# Tuning a Minibinder Against a Vibrio Response Regulator

The binder covers a helical face of a Vibrio response regulator, where charged side chains surround a tyrosine and a leucine, and reaches a second helical patch further along the chain.

Target: MNKVIRINPHMFNLLIEKGMDGFSVIDARDTLLNSDVTFPSKDDARKYIYKQLLSFEEKGWLSVVGTHRAKRYHQTSEFKALTVEPRVARKSKVNVDPIAIQIADTSLTALEQEKKQYEGELAITLGEIEEYQSLLTRFPHSRQKMQPLFSAARERSAKLLGKINALTNWMKVAQGKV

Starting binder (73 residues): GAEARRRRSIRQLRAYYRLALELDNPALMTDAAFDRLFPDVGNDDDTMPLFEELYRLFRRLRREFRAWRRARQ

Predicted starting complex, target first:
Amino acid sequence: MNKVIRINPHMFNLLIEKGMDGFSVIDARDTLLNSDVTFPSKDDARKYIYKQLLSFEEKGWLSVVGTHRAKRYHQTSEFKALTVEPRVARKSKVNVDPIAIQIADTSLTALEQEKKQYEGELAITLGEIEEYQSLLTRFPHSRQKMQPLFSAARERSAKLLGKINALTNWMKVAQGKV
Amino acid sequence: GAEARRRRSIRQLRAYYRLALELDNPALMTDAAFDRLFPDVGNDDDTMPLFEELYRLFRRLRREFRAWRRARQ
């Protein structure tokens, strides 16, 4: 008896329920957008489904023919031999709920969300720093004008790193891992 | 040009990876973090090849990050 493999529910819909084979990223995006899935834009949906397609390609479950707009994805014999189920959404109601445990879980979730926000801001700031470094290399005569922008971006990154470190340490202490 | 953008983006991703190692923070190696780092890549046919290259590199770096963390335990 083969082991059941749990896959992304949207990929299950595309590949199993709709039986798509020999399709483009645009075909997959449009099929995804015609279902009950909501995305902020077509671009966001395209990037989402492309990540799933790349993941399946790396696992050997999809093969790719062509480049750019001619790129087509095909189900492999390896994938067709699998027994697959859709991965179930995990967010469910918490029923075991001592007030102290619930309060602690809520606070830790809030700290994790705040940390993720700072990490996102840090990623943006690092991209800005790298672009300023590139510009300084390409236009060295502009260094005097550009240096304050570069310095400010580096200062912001240092502050964000400090906030991330503090939240990380606090959560480690709260979880008894210190 | 396009090649210059490619080289800058690869440098940014590798610098970002070094930061993730310094912070020892797996949340920096998530798909959401990748999206925040490269919000303008993969939004049209001209940048889709770059998106593919960067995301493939990111996934490789994520595997290396996880191996590095395991080796330290």

All structures and binding outcomes here are computed, not measured. Each step makes substitutions in the template, the best binder so far.

## Step 1: D44P/R63V

The binder's loop residue D44 grazes target R46, and R63 in helix 3 grazes target E58. Is D44P/R63V a predicted improvement or regression?

Result: A regression, so the template stays. Neither new residue keeps steady contact, although binder V41 and G42 gain backbone hydrogen bonds. Lost charge attraction or a stiffer loop could be responsible.

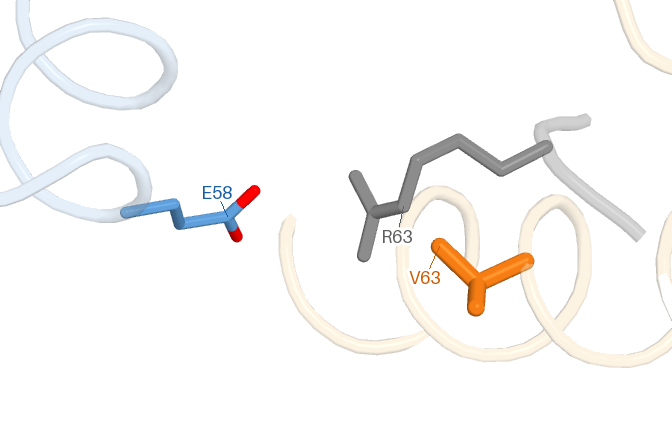
R63V near target E58, with the old side chain gray, the new one orange and target residues blue. Each close-up shows one of several predicted models, with close polar atoms joined by dashes; the text follows the consensus of the predictions, so the two can differ.

## Step 2: A27S/Y55R

Loop residue A27 brushes target E119, while Y55 in helix 3 rests on target K51 and L54. What binding outcome should we expect?

Result: Probably greatly diminished binding, with no reliable placement of the binder. Trading a ring for a positive charge beside target K51 is a plausible cause, though A27S may contribute.

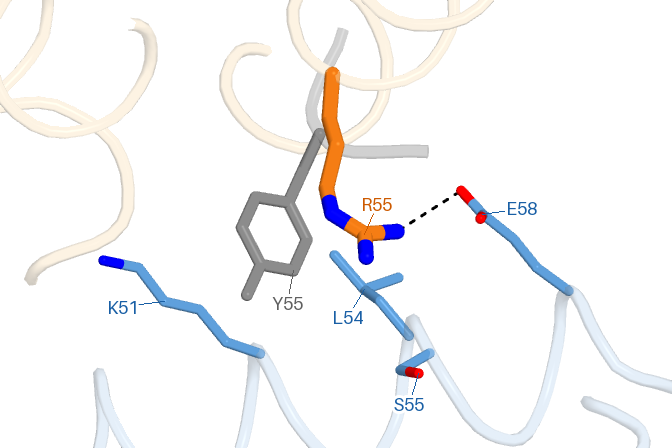
Y55R with target K51, L54, S55 and E58.

## Step 3: Q12H/F51D

Q12 in helix 1 lies against target G127, and F51 in helix 3 against target K47 and Y50. How does Q12H/F51D alter the modelled interaction?

Result: It is sharply diminished, and the binder's position becomes uncertain. Aspartate probably cannot replace the ring's broad nonpolar surface, but Q12H is not tested separately.

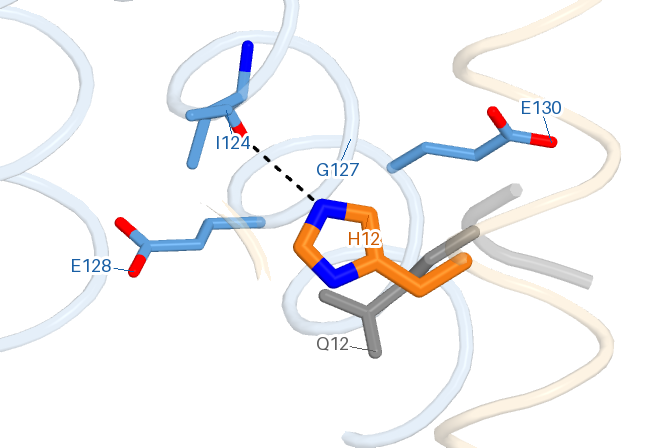
Q12H with target I124, G127, E128 and E130.

## Step 4: L19A

L19 in helix 1 touches target L122, L126 and L161. If we make L19A, do we lose predicted affinity?

Result: No, we gain it, and this variant becomes the template. The binder shifts: A19 meets target A123 and Y16 reaches target I124, while D45 loses its salt bridge to target R69. The smaller side chain may let helix 1 settle more comfortably.

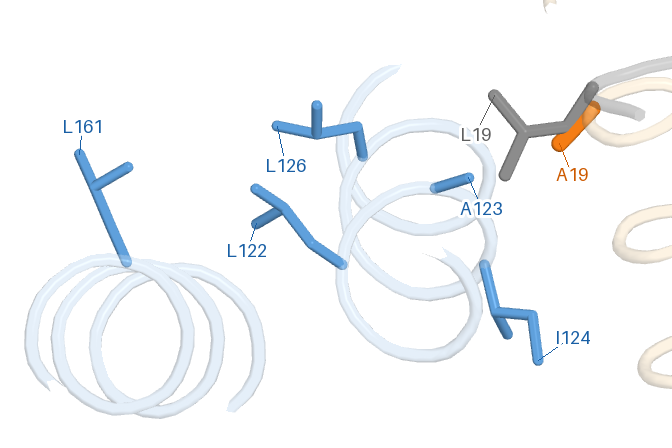
L19A with target L122, A123, I124, L126 and L161.

## Step 5: R8W/E52K

R8 in helix 1 now has no steady partner, and E52 in helix 3 leans on target Y50. Would you estimate that R8W/E52K strengthens, weakens or preserves binding?

Result: Weakens it greatly, by this estimate, leaving no dependable docking. E52 pairs with target K71 in the starting design, so reversing its charge may cause repulsion. R8W could also matter.

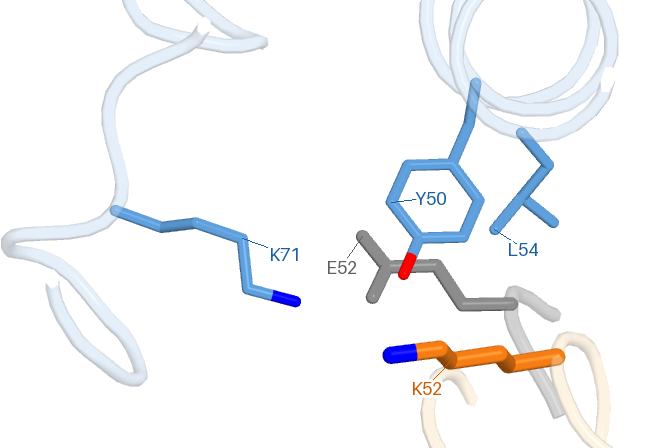
E52K with target Y50, L54 and K71.

## Step 6: M48W/F58H

In helix 3, M48 lies along target R46 and K47, while F58 has no lasting target contact. How does M48W/F58H affect computed affinity?

Result: Affinity increases, and both substitutions enter the template. W48 adds target Y50 to its partners, while H58 stays out of contact. As the binder shifts, A19 reaches target I124, A27 meets target Q117, and N25 hydrogen-bonds to the target's K116 backbone. The broad indole plausibly covers more surface, though its effect is not isolated.

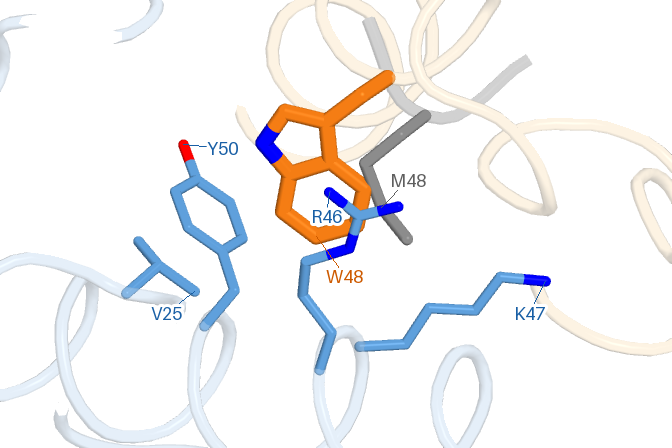
M48W with target V25, R46, K47 and Y50.

## Step 7: N25A/Y55R

Loop residue N25 makes that backbone hydrogen bond, and Y55 contacts target Y50, K51 and L54. Is N25A/Y55R modelled as an improvement or a regression?

Result: A large regression, without a trustworthy bound arrangement. Y55R has now fared badly with different companions, making it the likelier cause.

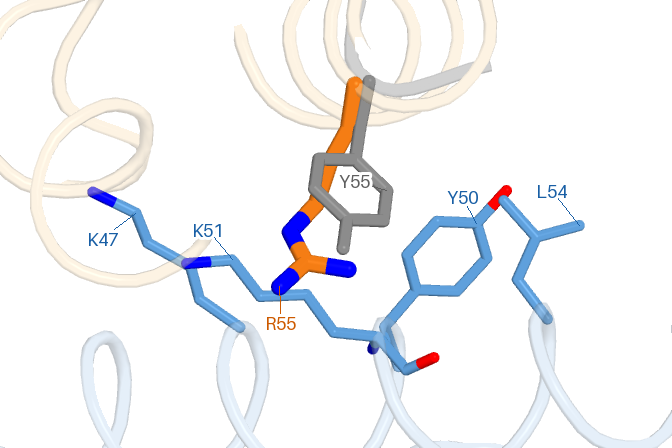
Y55R with target K47, Y50, K51 and L54, the variant overlaid on the template's pose.

## Step 8: W48F/Y55F

In helix 3, W48 covers target R46, K47 and Y50, and Y55 covers target Y50, K51 and L54. What is the expected outcome of W48F/Y55F?

Result: Probably unchanged binding, so the template stays. Both phenylalanines keep these partners, and F48 also reaches target V25. The rings appear to matter more than the indole nitrogen or tyrosine hydroxyl.

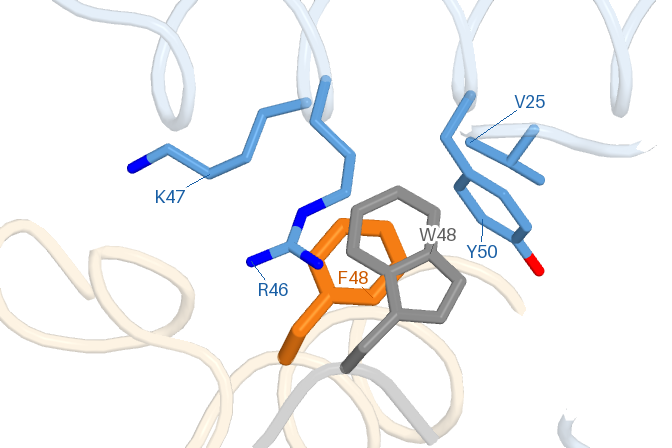
W48F with target V25, R46, K47 and Y50.

## Step 9: Y55D

The template's Y55 still spans target Y50, K51 and L54. How does Y55D alone alter the predicted interaction?

Result: It is severely diminished. D55 keeps Y50 and K51 but misses L54. Binder R56 loses its hydrogen bond to target Y50, and R59 stops resting against target S55 and E58. With the arginine and phenylalanine variants, this suggests that position 55 needs an uncharged ring.

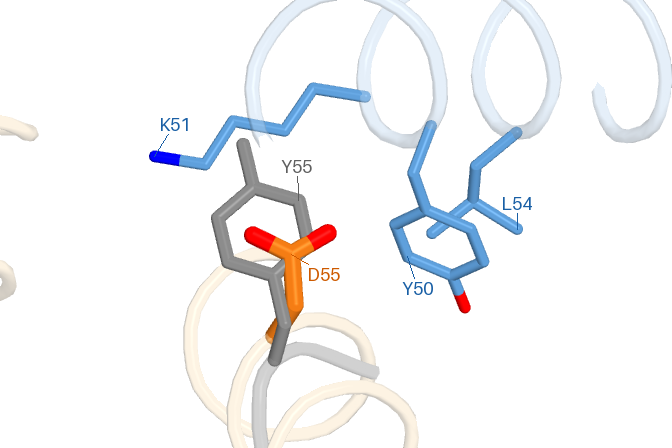
Y55D with target Y50, K51 and L54.

## Step 10: A33L/N43S

A33 in helix 2 touches target Q117, and loop residue N43 hydrogen-bonds to target K47. If we make A33L/N43S, does modelled affinity fall?

Result: No, it is roughly kept, and the template stays. L33 makes no steady contact, and S43 only skims target D43 and K47. Binder A19, N25 and A27 also lose contacts with the second patch, suggesting that these are dispensable.

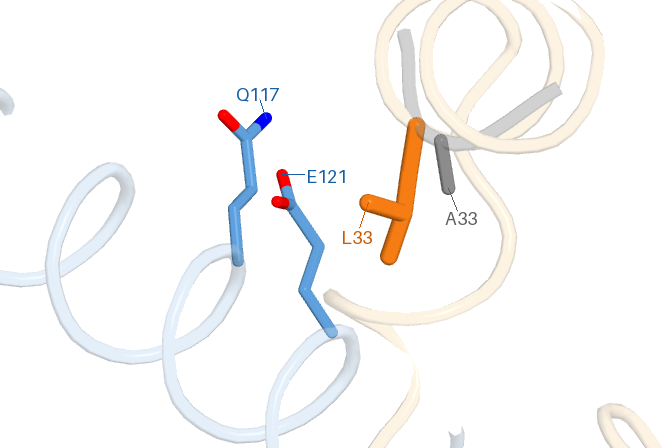
A33L with target Q117 and E121.

## Step 11: L23T/D45E

L23 in helix 1 grazes target G120 and A123, while loop residue D45 forms salt bridges with target R46 and R69. What is your estimate for binding with L23T/D45E?

Result: Preserved, by this estimate, so neither is adopted. E45 keeps the salt bridges and T23 gives up only marginal contact. Either acid seems to suit these arginines.

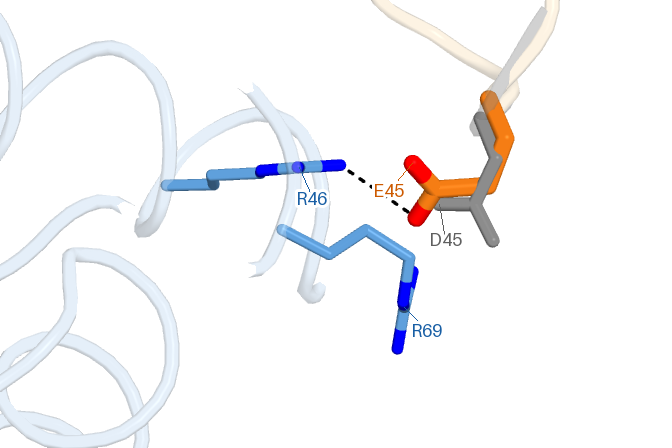
D45E with target R46 and R69.

## Step 12: A27L/G42E

In the loops, A27 touches target K116 and Q117, and G42 brushes target D43, R46 and K47. What does A27L/G42E do to predicted affinity?

Result: Affinity decreases, and the template stays. E42 gains a salt bridge to target K47 and L27 meets target Q113 and Q117, but binder N25, L28 and A33 lose contacts. Added bulk or lost glycine flexibility may outweigh the new charge pair.

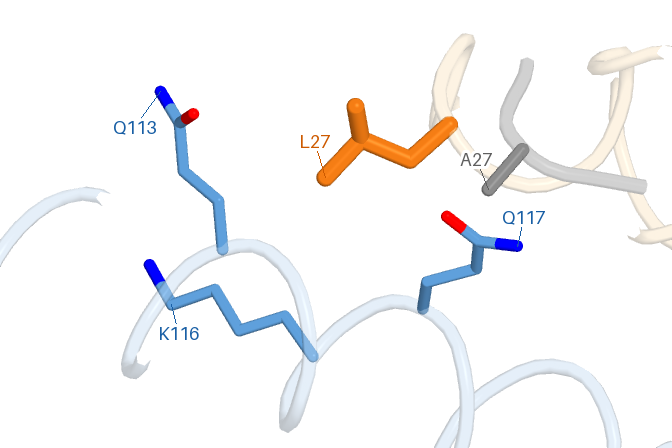
A27L with target Q113, K116 and Q117.

## Step 13: Y16L/L28M

Y16 in helix 1 contacts target E121 and I124, while loop residue L28 contacts those and target G120. Is Y16L/L28M a computed improvement or regression?

Result: An improvement, and the pair joins the template. The binder shifts, leaving L16 on target I124 and M28 on target G120, while N25 loses its hydrogen bond and A27 its packing. These sparser contacts do not explain the gain.

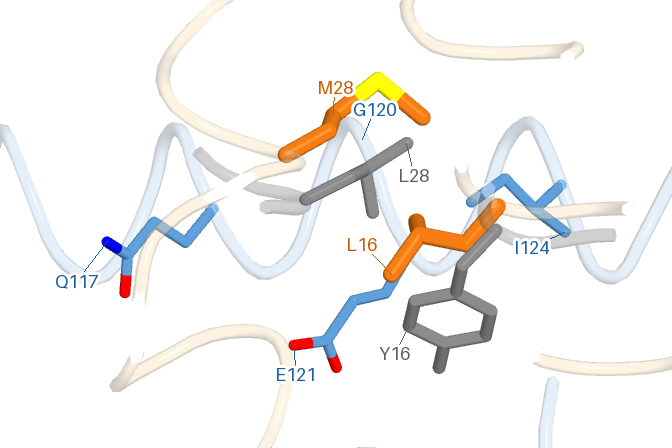
Y16L/L28M with target Q117, G120, E121 and I124.

## Step 14: N25D

Loop residue N25 now only skims target K116. What should we expect from N25D?

Result: Probably diminished binding, so N25 stays. The binder moves and D25 finds no steady partner. So faint an original contact does little to explain the loss.

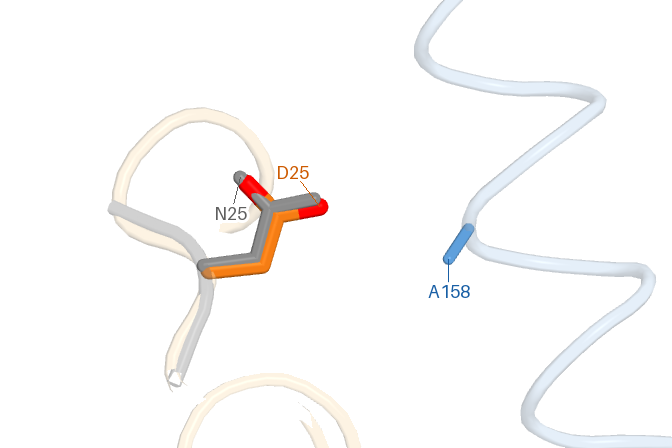
N25D with target A158, the old binder overlaid on the new pose.

## Step 15: R36H/F51H

R36 in helix 2 has no stable target contact, while F51 in helix 3 rests on target K47 and Y50. How does R36H/F51H alter the modelled interaction?

Result: It is greatly diminished, and neither is kept. H36 reaches target E121, but H51 retains only K47, and binder R56 loses its hydrogen bond to target Y50. As with F51D, a more polar residue probably covers Y50 poorly, although neither substitution at 51 is tested alone.

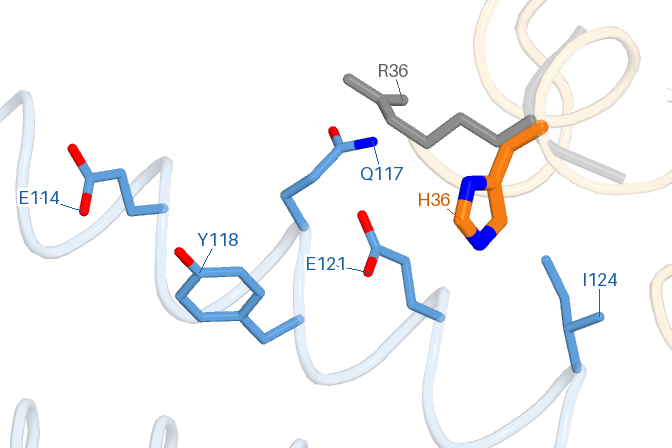
R36H with target E114, Q117, Y118, E121 and I124.

## What this target wants

The best design carries Y16L/L19A/L28M/M48W/F58H. It is predicted to bind far better than the start, with a confidently modelled interface.

Final binder: GAEARRRRSIRQLRALYRAALELDNPAMMTDAAFDRLFPDVGNDDDTWPLFEELYRLHRRLRREFRAWRRARQ

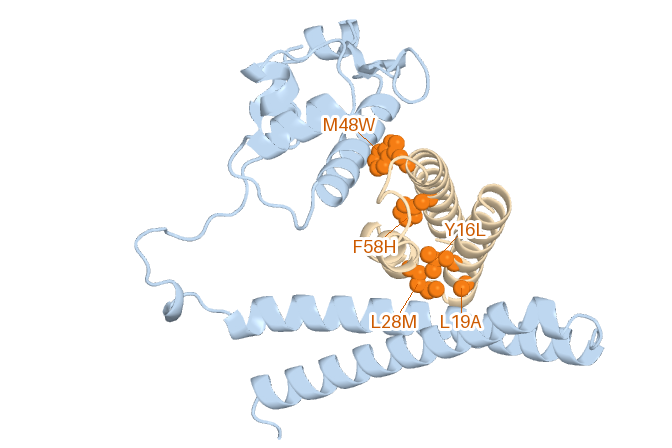
The final complex, with the target pale blue, the binder pale orange and side chains that differ from the start as orange spheres.

The predictions favor an aromatic face on binder helix 3, laid across target R46, K47, Y50, K51 and L54: tryptophan or phenylalanine at 48, phenylalanine at 51, and tyrosine or phenylalanine at 55.

Complementary charges surround it in the final model. Binder D35, D45 and E52 pair with target K51, R46 and K71, respectively, and glutamate also appears acceptable at 45. Binder R56 pairs with target E57, and R59 and R63 with target E58. Toward the second patch, the predictions favor a small residue at binder position 19 and, as a pair, leucine at 16 and methionine at 28.

They argue against a charge at binder position 55 and aspartate at 25 and, less certainly, against polar residues at 51 or lysine at 52. An added contact or salt bridge does not by itself ensure better predicted binding.